Researcher: A phenylalanine sits among the helices that form this site on Prp, a ribosomal processing cysteine protease from Treponema sp., and a 63-residue minibinder is modelled against it.

The target sequence is: MITVSLVLTQDGCFVSVSAKGHALQGSPGTDVVCAAVSVLIRTTLAVLDHGGRVLQVETAGRGTLDIKVTACKESDLPLLRYAGLFLHRGIAGVAAEYPASVEMREQRVTNSSIKVLEE

The starting binder is: MREEVSEDSLEFLEDLAKNFSKEQLERVLELVESYFEERDIEPGKFISAFIEIFRERVKSLEN

Predicted structure:
Amino acid sequence: MITVSLVLTQDGCFVSVSAKGHALQGSPGTDVVCAAVSVLIRTTLAVLDHGGRVLQVETAGRGTLDIKVTACKESDLPLLRYAGLFLHRGIAGVAAEYPASVEMREQRVTNSSIKVLEE
Amino acid sequence: MREEVSEDSLEFLEDLAKNFSKEQLERVLELVESYFEERDIEPGKFISAFIEIFRERVKSLEN
């Protein structure tokens, strides 16, 4: 079971994602579910790694990433909303395909959780 | 083993692809496809649809 914890603002902007689980030890990347979750998280990081955002990236456990956004430019807010929607729908899509292997937990936080910088 | 992805998921992926530049789409495709290729894993239904839709969007932007 892989548990994906997704944190969004009340407006749906991406704040953080982490994936944790007891997927196969010693066989990272051989599990299609682990690969799918990892790819979705890494895609989000690749998209967000522009525009001067402050991202905190950590790997926790086997082949997973923890991504957290602490600040962004005001012009980046629409991108953060799409990233949040992407991860929510993406992980939900994988979970629907493999319901015994993936669980998503969603949390909403205040919009001030992300510091919006002047452009 | 055919891709069977809900209409809501397909609509989302198509709409999402429209919000990225061609360069972003290409970066994402390279990341996703190489990730599975390097590990010799065949993607599931959702990721396969994701790849297909993003590739179709890139192709449409070449014209």
């Amino acid at each position: 079971m892989i548990t994906v914890s997704l944190v969004l603002t009340q407006d749906g902007c991406f704040v953080s994602v982490s994936a944790k689980g007891h997927a196969l030890q010693g066989s990272p990347g051989t599990d299609v579910v682990c690969a799918a979750v990892s790819v979705l998280i890494r895609t989000t990081l690749a998209v967000l790694d522009h525009g001067g955002r402050v991202l905190q990236v950590e790997t926790a456990g086997r082949g997973t990433l923890d991504i957290k956004v602490t600040a962004c430019k005001e012009s980046d807010l629409p991108l953060l909303r799409y990233a949040g929607l992407f991860l929510h729908r993406g992980i939900a899509g994988v979970a629907a395909e493999y319901p015994a292997s993936v669980e998503m937990r969603e949390q909403r936080v205040t919009n001030s959780s992300i510091k919006v910088l002047e452009e | 083993m055919r891709e069977e992805v809900s209409e809501d998921s397909l609509e989302f992926l198509e709409d999402l692809a429209k919000n990225f530049s061609k360069e972003q789409l290409e970066r994402v495709l390279e990341l996703v496809e190489s990730y599975f290729e390097e590990r010799d894993i065949e993607p599931g239904k959702f990721i396969s649809a994701f790849i297909e839709i993003f590739r179709e969007r890139v192709k449409s932007l070449e014209n």

How does the binder sit?

Modeller: Its first helix lies along the target's Tyr82, Arg89 and that phenylalanine, Phe86. The second covers the target's Ala35 to Thr43, and the third reaches Leu40 and Phe86. All structures and changes in binding here are computed predictions, not laboratory measurements. Each candidate is compared with the template, the best design so far.

Researcher: What does V28G do in the binder's second helix?

Modeller: It underperforms in silico. Val28 rests against the target's Thr43, and with glycine there the complex cannot be modelled reliably. Glycine removes the side chain and favors helices poorly, so both packing and fold may suffer.

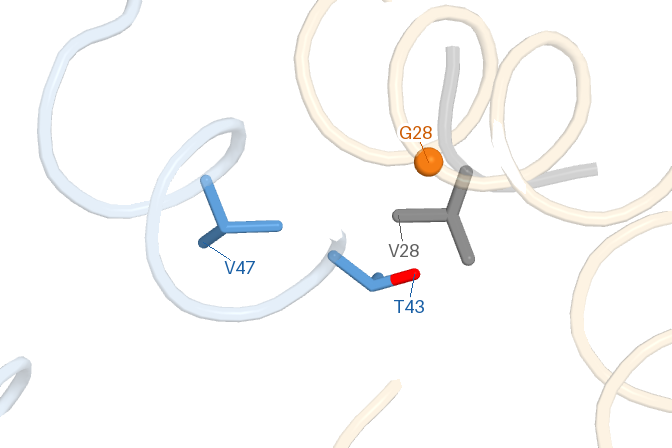
V28G beside the target's Thr43 and Val47, with the old side chain gray, the new one orange and target residues blue. Here and below, any dashes link polar atoms that lie close in one sampled model; a bond that most other predictions lack is treated as absent in the text.

Researcher: And F20I, in the loop after the first helix?

Modeller: Predicted binding is about unchanged, so the template stays. Phe20 touches the target's Val47, whereas isoleucine finds no consistent partner here. The aromatic ring appears dispensable.

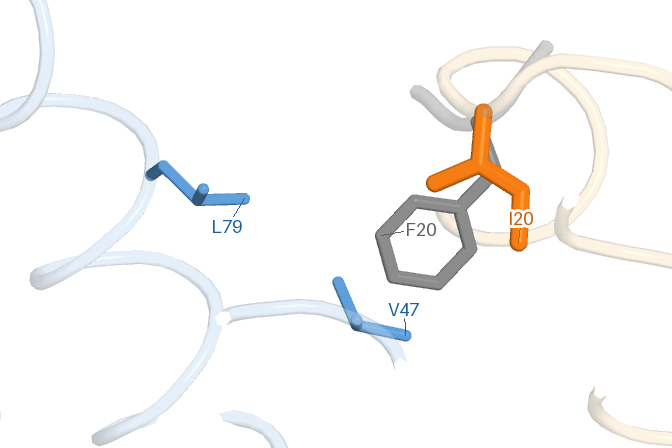
F20I with the target's Val47 and Leu79.

Researcher: What about the same exchange in the second helix, F36I?

Modeller: That is predicted to diminish binding. The binder's Phe36 covers the target's Ala35 and Val39, and the isoleucine candidate has no dependable placement. A broad ring probably fills the space over these small residues better than a shorter, branched side chain.

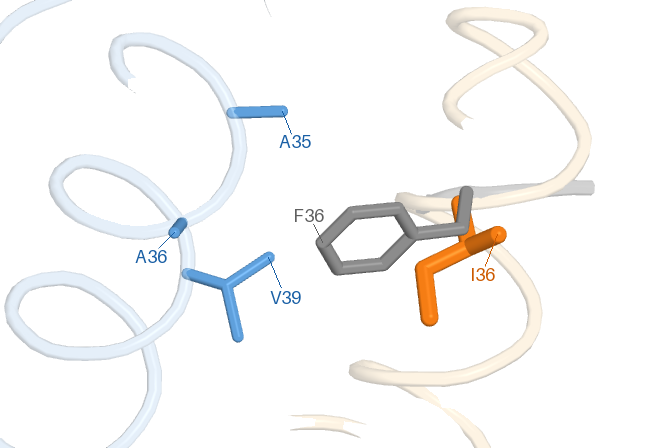
F36I laid onto the earlier design's pose, with the target's Ala35, Ala36 and Val39.

Researcher: How does K45R fare in the third helix?

Modeller: It ties with the template in silico and is not kept. Lys45 leans on the target's Glu97 and hydrogen-bonds to it through the binder's backbone. Arginine keeps only that bond, which needs no particular side chain.

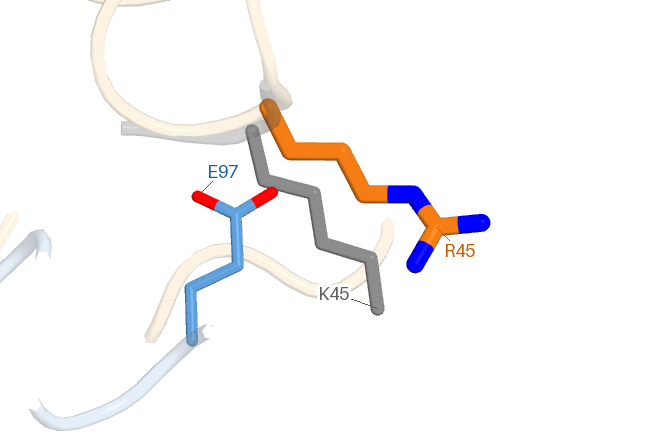
K45R with the target's Glu97.

Researcher: And L31M, back in the second helix?

Modeller: Binding is expected to stay much the same, and leucine remains. Leu31 lies against the target's Arg42. The more flexible methionine also reaches Thr43, and the binder's Leu16 picks up the target's Tyr82, but the additions bring no evident benefit.

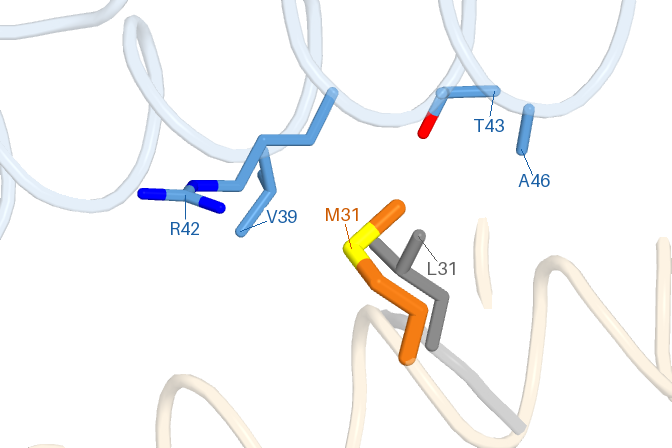
L31M with the target's Val39, Arg42, Thr43 and Ala46.

Researcher: What happens with N19R/F20I/V28I?

Modeller: This candidate outperforms in silico and becomes the template. At the end of the first helix, Arg19 keeps Asn19's contact with the target's Tyr82 but drops the hydrogen bond. Ile20 meets the target's Val47, as phenylalanine did. Ile28, a carbon larger than valine, spans the target's Thr43 and Ala46.

The binder's Phe12 and Leu16 also gain Tyr82 and its Leu13 gains Phe86, while its Phe46 loses the target's Gly93 and Glu97. Fuller nonpolar packing may explain the gain, but no single replacement can be credited.

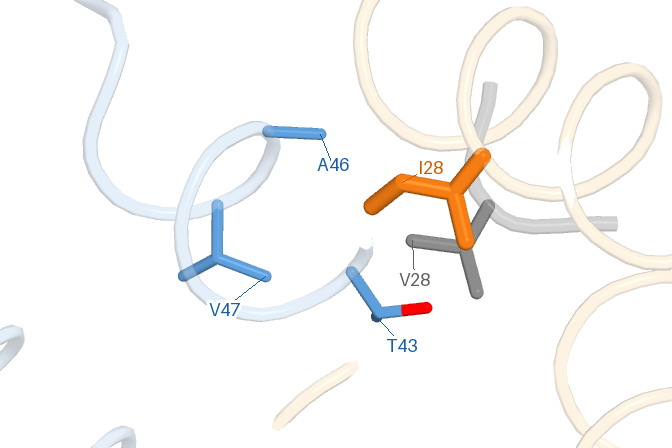
V28I with the target's Thr43, Ala46 and Val47.

Researcher: What of S9N in the first helix?

Modeller: It is predicted to boost binding and is carried forward. Ser9 only grazes the target's Arg89, while asparagine settles against it and forms a hydrogen bond. The longer side chain plausibly brings an acceptor within reach of the guanidinium group. The binder's Arg27 also gains a hydrogen bond to the backbone of the target's Asp49.

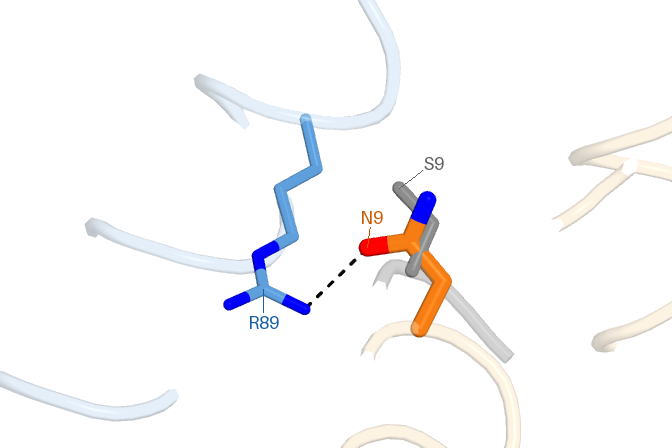
S9N with the target's Arg89.

Researcher: And its neighbor, with D8E?

Modeller: The candidate underperforms in silico. Asp8 hydrogen-bonds through its backbone to the target's Arg89. Glutamate retains that bond and adds side-chain contact and a salt bridge. That looks favorable, so the contacts do not explain the loss.

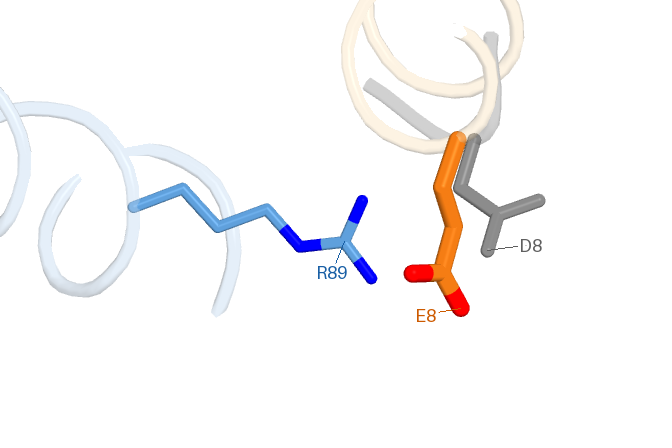
D8E with the target's Arg89.

Researcher: What does Y35G do in the second helix?

Modeller: It is predicted to diminish binding sharply. The binder's Tyr35 lies across the target's Ala35, Ser38 and Val39 and hydrogen-bonds to Ser38. With glycine, no trustworthy arrangement emerges. The ring and hydroxyl seem to anchor this end of the interface, though glycine may also loosen the helix.

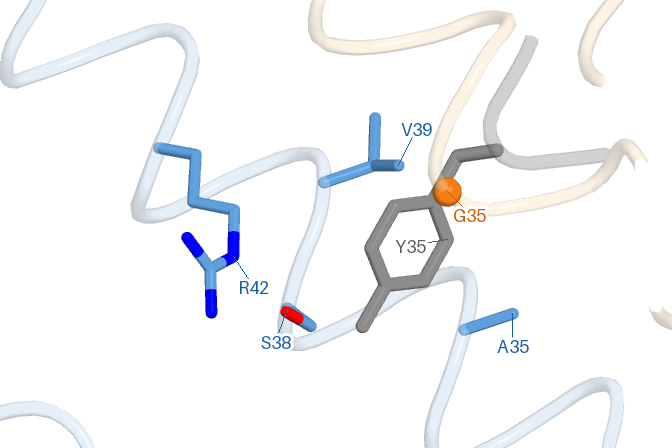
Y35G laid onto the earlier design's pose, with the target's Ala35, Ser38, Val39 and Arg42.

Researcher: How about I20M/E42L/F46I?

Modeller: Together they underperform by a wide margin in silico. In the binder's loops, Met20 only brushes the target's Val47, which Ile20 contacts fully, and Leu42 stays as marginal to the target's Val32 as glutamate is. In the third helix, Phe46 reaches the target's Leu40, Phe86, Arg89 and Gly90, but isoleucine meets only Gly93.

The binder's Gln24 and Arg27 also lose hydrogen bonds to the target's backbone, and its Ile28 leaves Ala46. The missing ring is a likely cause, though it is not isolated.

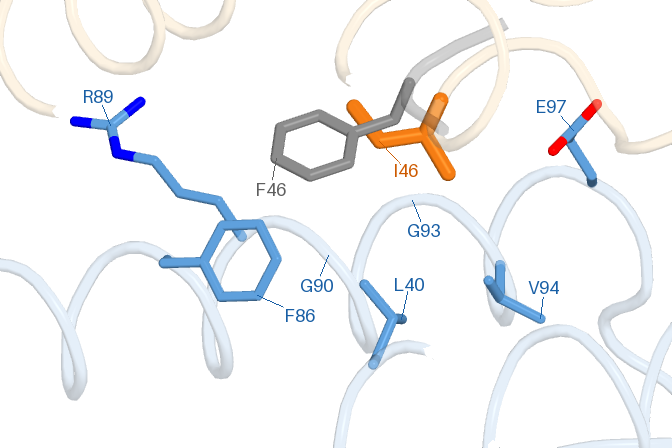
F46I with the target's Leu40, Phe86, Arg89, Gly90, Gly93, Val94 and Glu97.

Researcher: And E3K, near the binder's N-terminus?

Modeller: The reversal of charge is predicted to boost binding, giving a new template. Glu3 skims the target's Ala96, and lysine has no lasting contact. A longer-range electrostatic effect is conceivable, but the contacts offer no explanation.

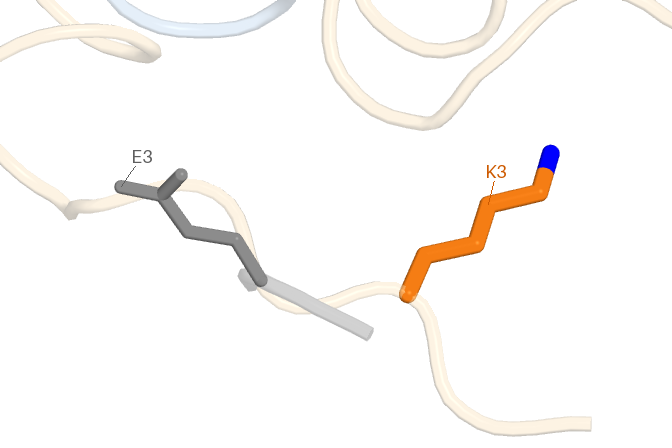
E3K, with the old binder laid onto the new pose and no target residue close enough to be drawn.

Researcher: What does D8E do on this template?

Modeller: Again it underperforms in silico. Glutamate trades Asp8's backbone hydrogen bond to the target's Arg89 for side-chain contact and a salt bridge. The binder's Gln24 gains a hydrogen bond to the target's His50, and its Tyr35 gains contact with Arg42. Since the backbone bond survives in the earlier D8E candidate, its loss cannot explain both results. Glutamate's extra flexibility might carry a cost.

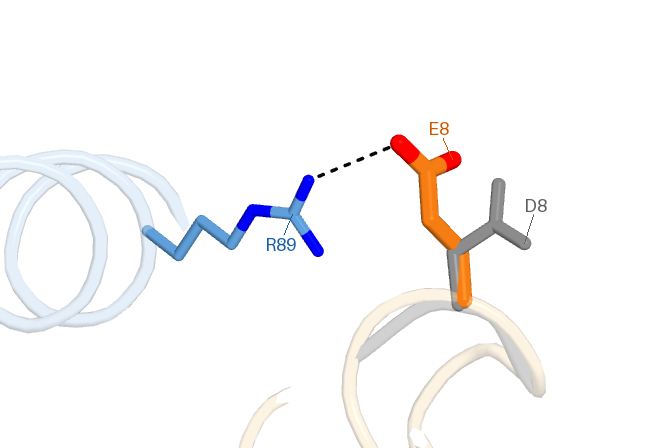
D8E with the target's Arg89.

Researcher: How does I51A fare in the third helix?

Modeller: It outperforms the template in silico and takes its place. Neither side chain consistently touches the target, so the effect is probably indirect, perhaps through how the binder's helices settle.

The binder's Tyr35 moves its hydrogen bond from the target's Ser38 to Arg42 and lies against that arginine, and its Phe36 gains the target's Ala36. Meanwhile, the binder's Phe12 and Val32 lose the target's Arg89 and Val39, respectively.

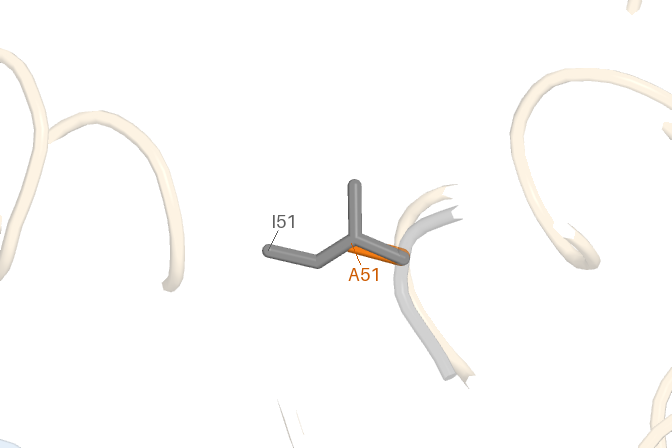
I51A, with no target residue close enough to be drawn.

Researcher: What about L16F/I41T/F46M?

Modeller: The set is predicted to diminish binding greatly. In the first helix, Phe16 keeps leucine's partners, the target's Val47, Tyr82 and Phe86. In the loop, Thr41 keeps the target's Val32 but loses Ile41's contact with Asp31. Met46 keeps the target's Gly90 and adds Gly93, but gives up Leu40, Phe86 and Arg89.

Elsewhere, the binder's Arg27 loses a salt bridge to the target's Asp49, its Ile28 loses Ala46 and its Phe50 loses Thr43. Gains with the target's Tyr82, Arg89 and Glu97 evidently do not compensate. Both poor candidates lacking Phe46 suggest that its ring matters, but each carries other replacements.

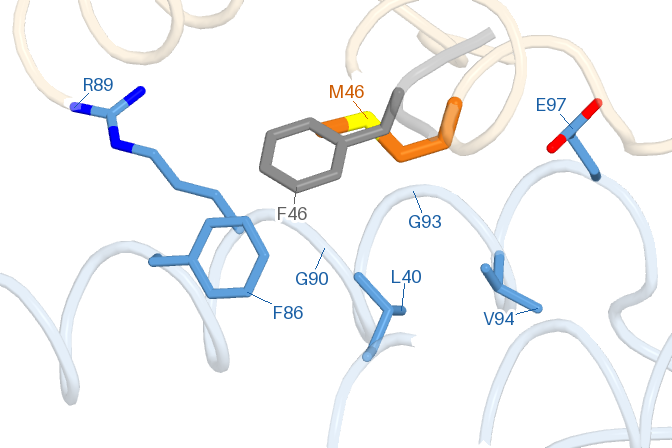
F46M with the target's Leu40, Phe86, Arg89, Gly90, Gly93, Val94 and Glu97.

Researcher: And Y35G on the present template?

Modeller: It underperforms badly in silico here too. Tyr35 now covers the target's Ala35, Ser38, Val39 and Arg42, with a hydrogen bond to the last. Glycine makes only glancing contact with Ala35 and Val39, and the binder shifts position, consistent with the loss of an anchor.

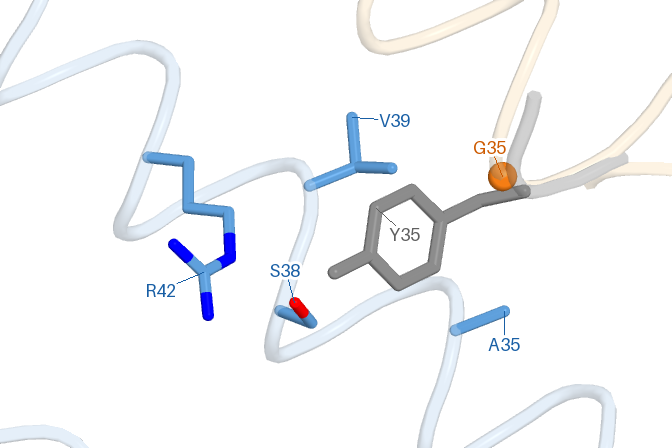
Y35G with the target's Ala35, Ser38, Val39 and Arg42.

Researcher: What happens with D15L/F36V/F50I, one replacement in each helix?

Modeller: They are predicted to diminish binding severely. In the template, Asp15 adjoins the target's Tyr82, Phe36 covers Ala35, Ala36 and Val39, and Phe50 spans Thr43 and Phe86. The candidate yields no credible complex to compare. Shrinking two rings probably leaves gaps, in keeping with F36I, but the blame cannot be divided among the three.

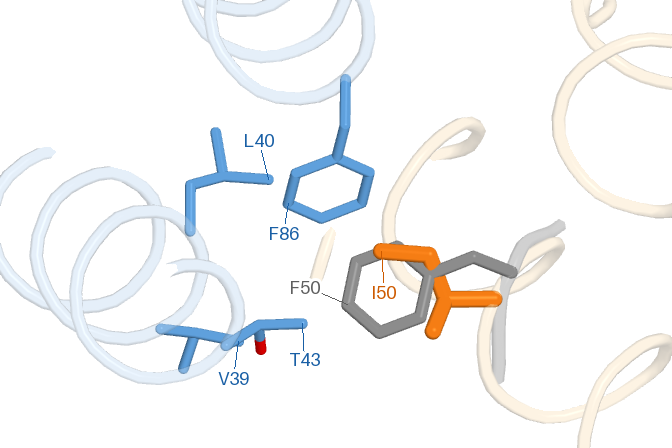
F50I with the target's Val39, Leu40, Thr43 and Phe86.

Researcher: And L13V in the first helix?

Modeller: It performs on a par with the template in silico and is not adopted. Leu13 reaches the target's Phe86, while the shorter valine makes no regular contact. The binder's Asn9 loses the target's Arg89, but its Phe12 regains that arginine and its Asp15 hydrogen-bonds to Tyr82. These changes may cancel out.

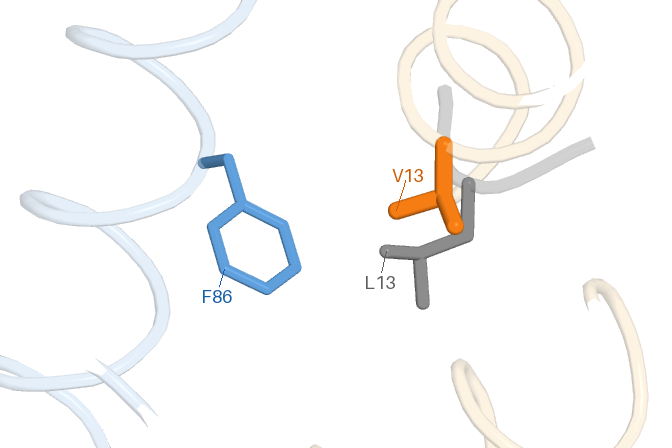
L13V with the target's Phe86.

Researcher: What does E42Q do in the loop before the third helix?

Modeller: Predicted binding holds about level, and the template stands. Glutamate and glutamine both sit at the fringe of the target's Val32, so the charge seems unimportant. The binder's Phe50 loses the target's Thr43 without an evident penalty.

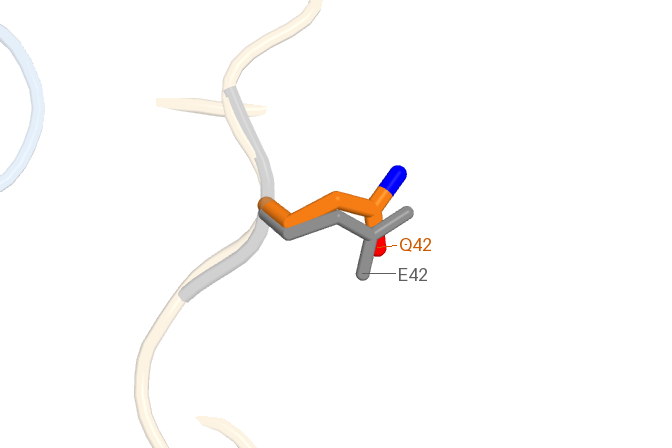
E42Q, with no target residue close enough to be drawn.

Researcher: Which design is best overall?

Modeller: The one carrying E3K/S9N/N19R/F20I/V28I/I51A. It far outperforms the starting binder in silico, and its interface is modelled with confidence.

Its sequence is: MRKEVSEDNLEFLEDLAKRISKEQLERILELVESYFEERDIEPGKFISAFAEIFRERVKSLEN

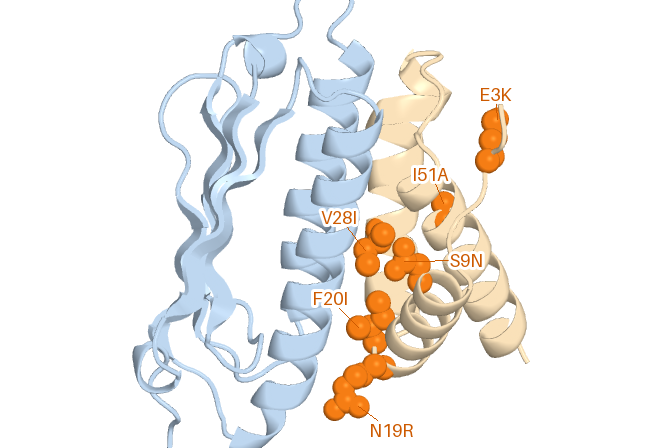
The whole final complex, with the target pale blue, the binder pale orange and side chains that differ from the start as orange spheres.

Researcher: So what does this target want from a binder?

Modeller: The predictions favor large aromatic side chains over its small helical residues. The clearest cases are the binder's Tyr35, across the target's Ala35, Ser38, Val39 and Arg42, and its Phe36, over Ala35, Ala36 and Val39. Phenylalanines at binder positions 46 and 50 adjoin the target's Phe86 and look worth keeping, though that evidence comes from combined replacements.

Around these, the favored design has nonpolar side chains: Phe12 and Leu16 against the target's Tyr82 and Phe86, Ile47 against Ala36 and Leu40, and Ile28 against Thr43 and Ala46. Polar partners suit the edges, with the binder's Asp8 and Asn9 at the target's Arg89, and its Gln24 and Arg27 near Asp49. Lysine at binder position 3 and alanine at 51 are favored despite lacking direct contact, while positions 13, 20, 31, 42 and 45 each tolerate a modest change.

The predictions argue against glycine at binder positions 28 and 35, against shrinking the central rings, and against glutamate at position 8, even though it makes a salt bridge.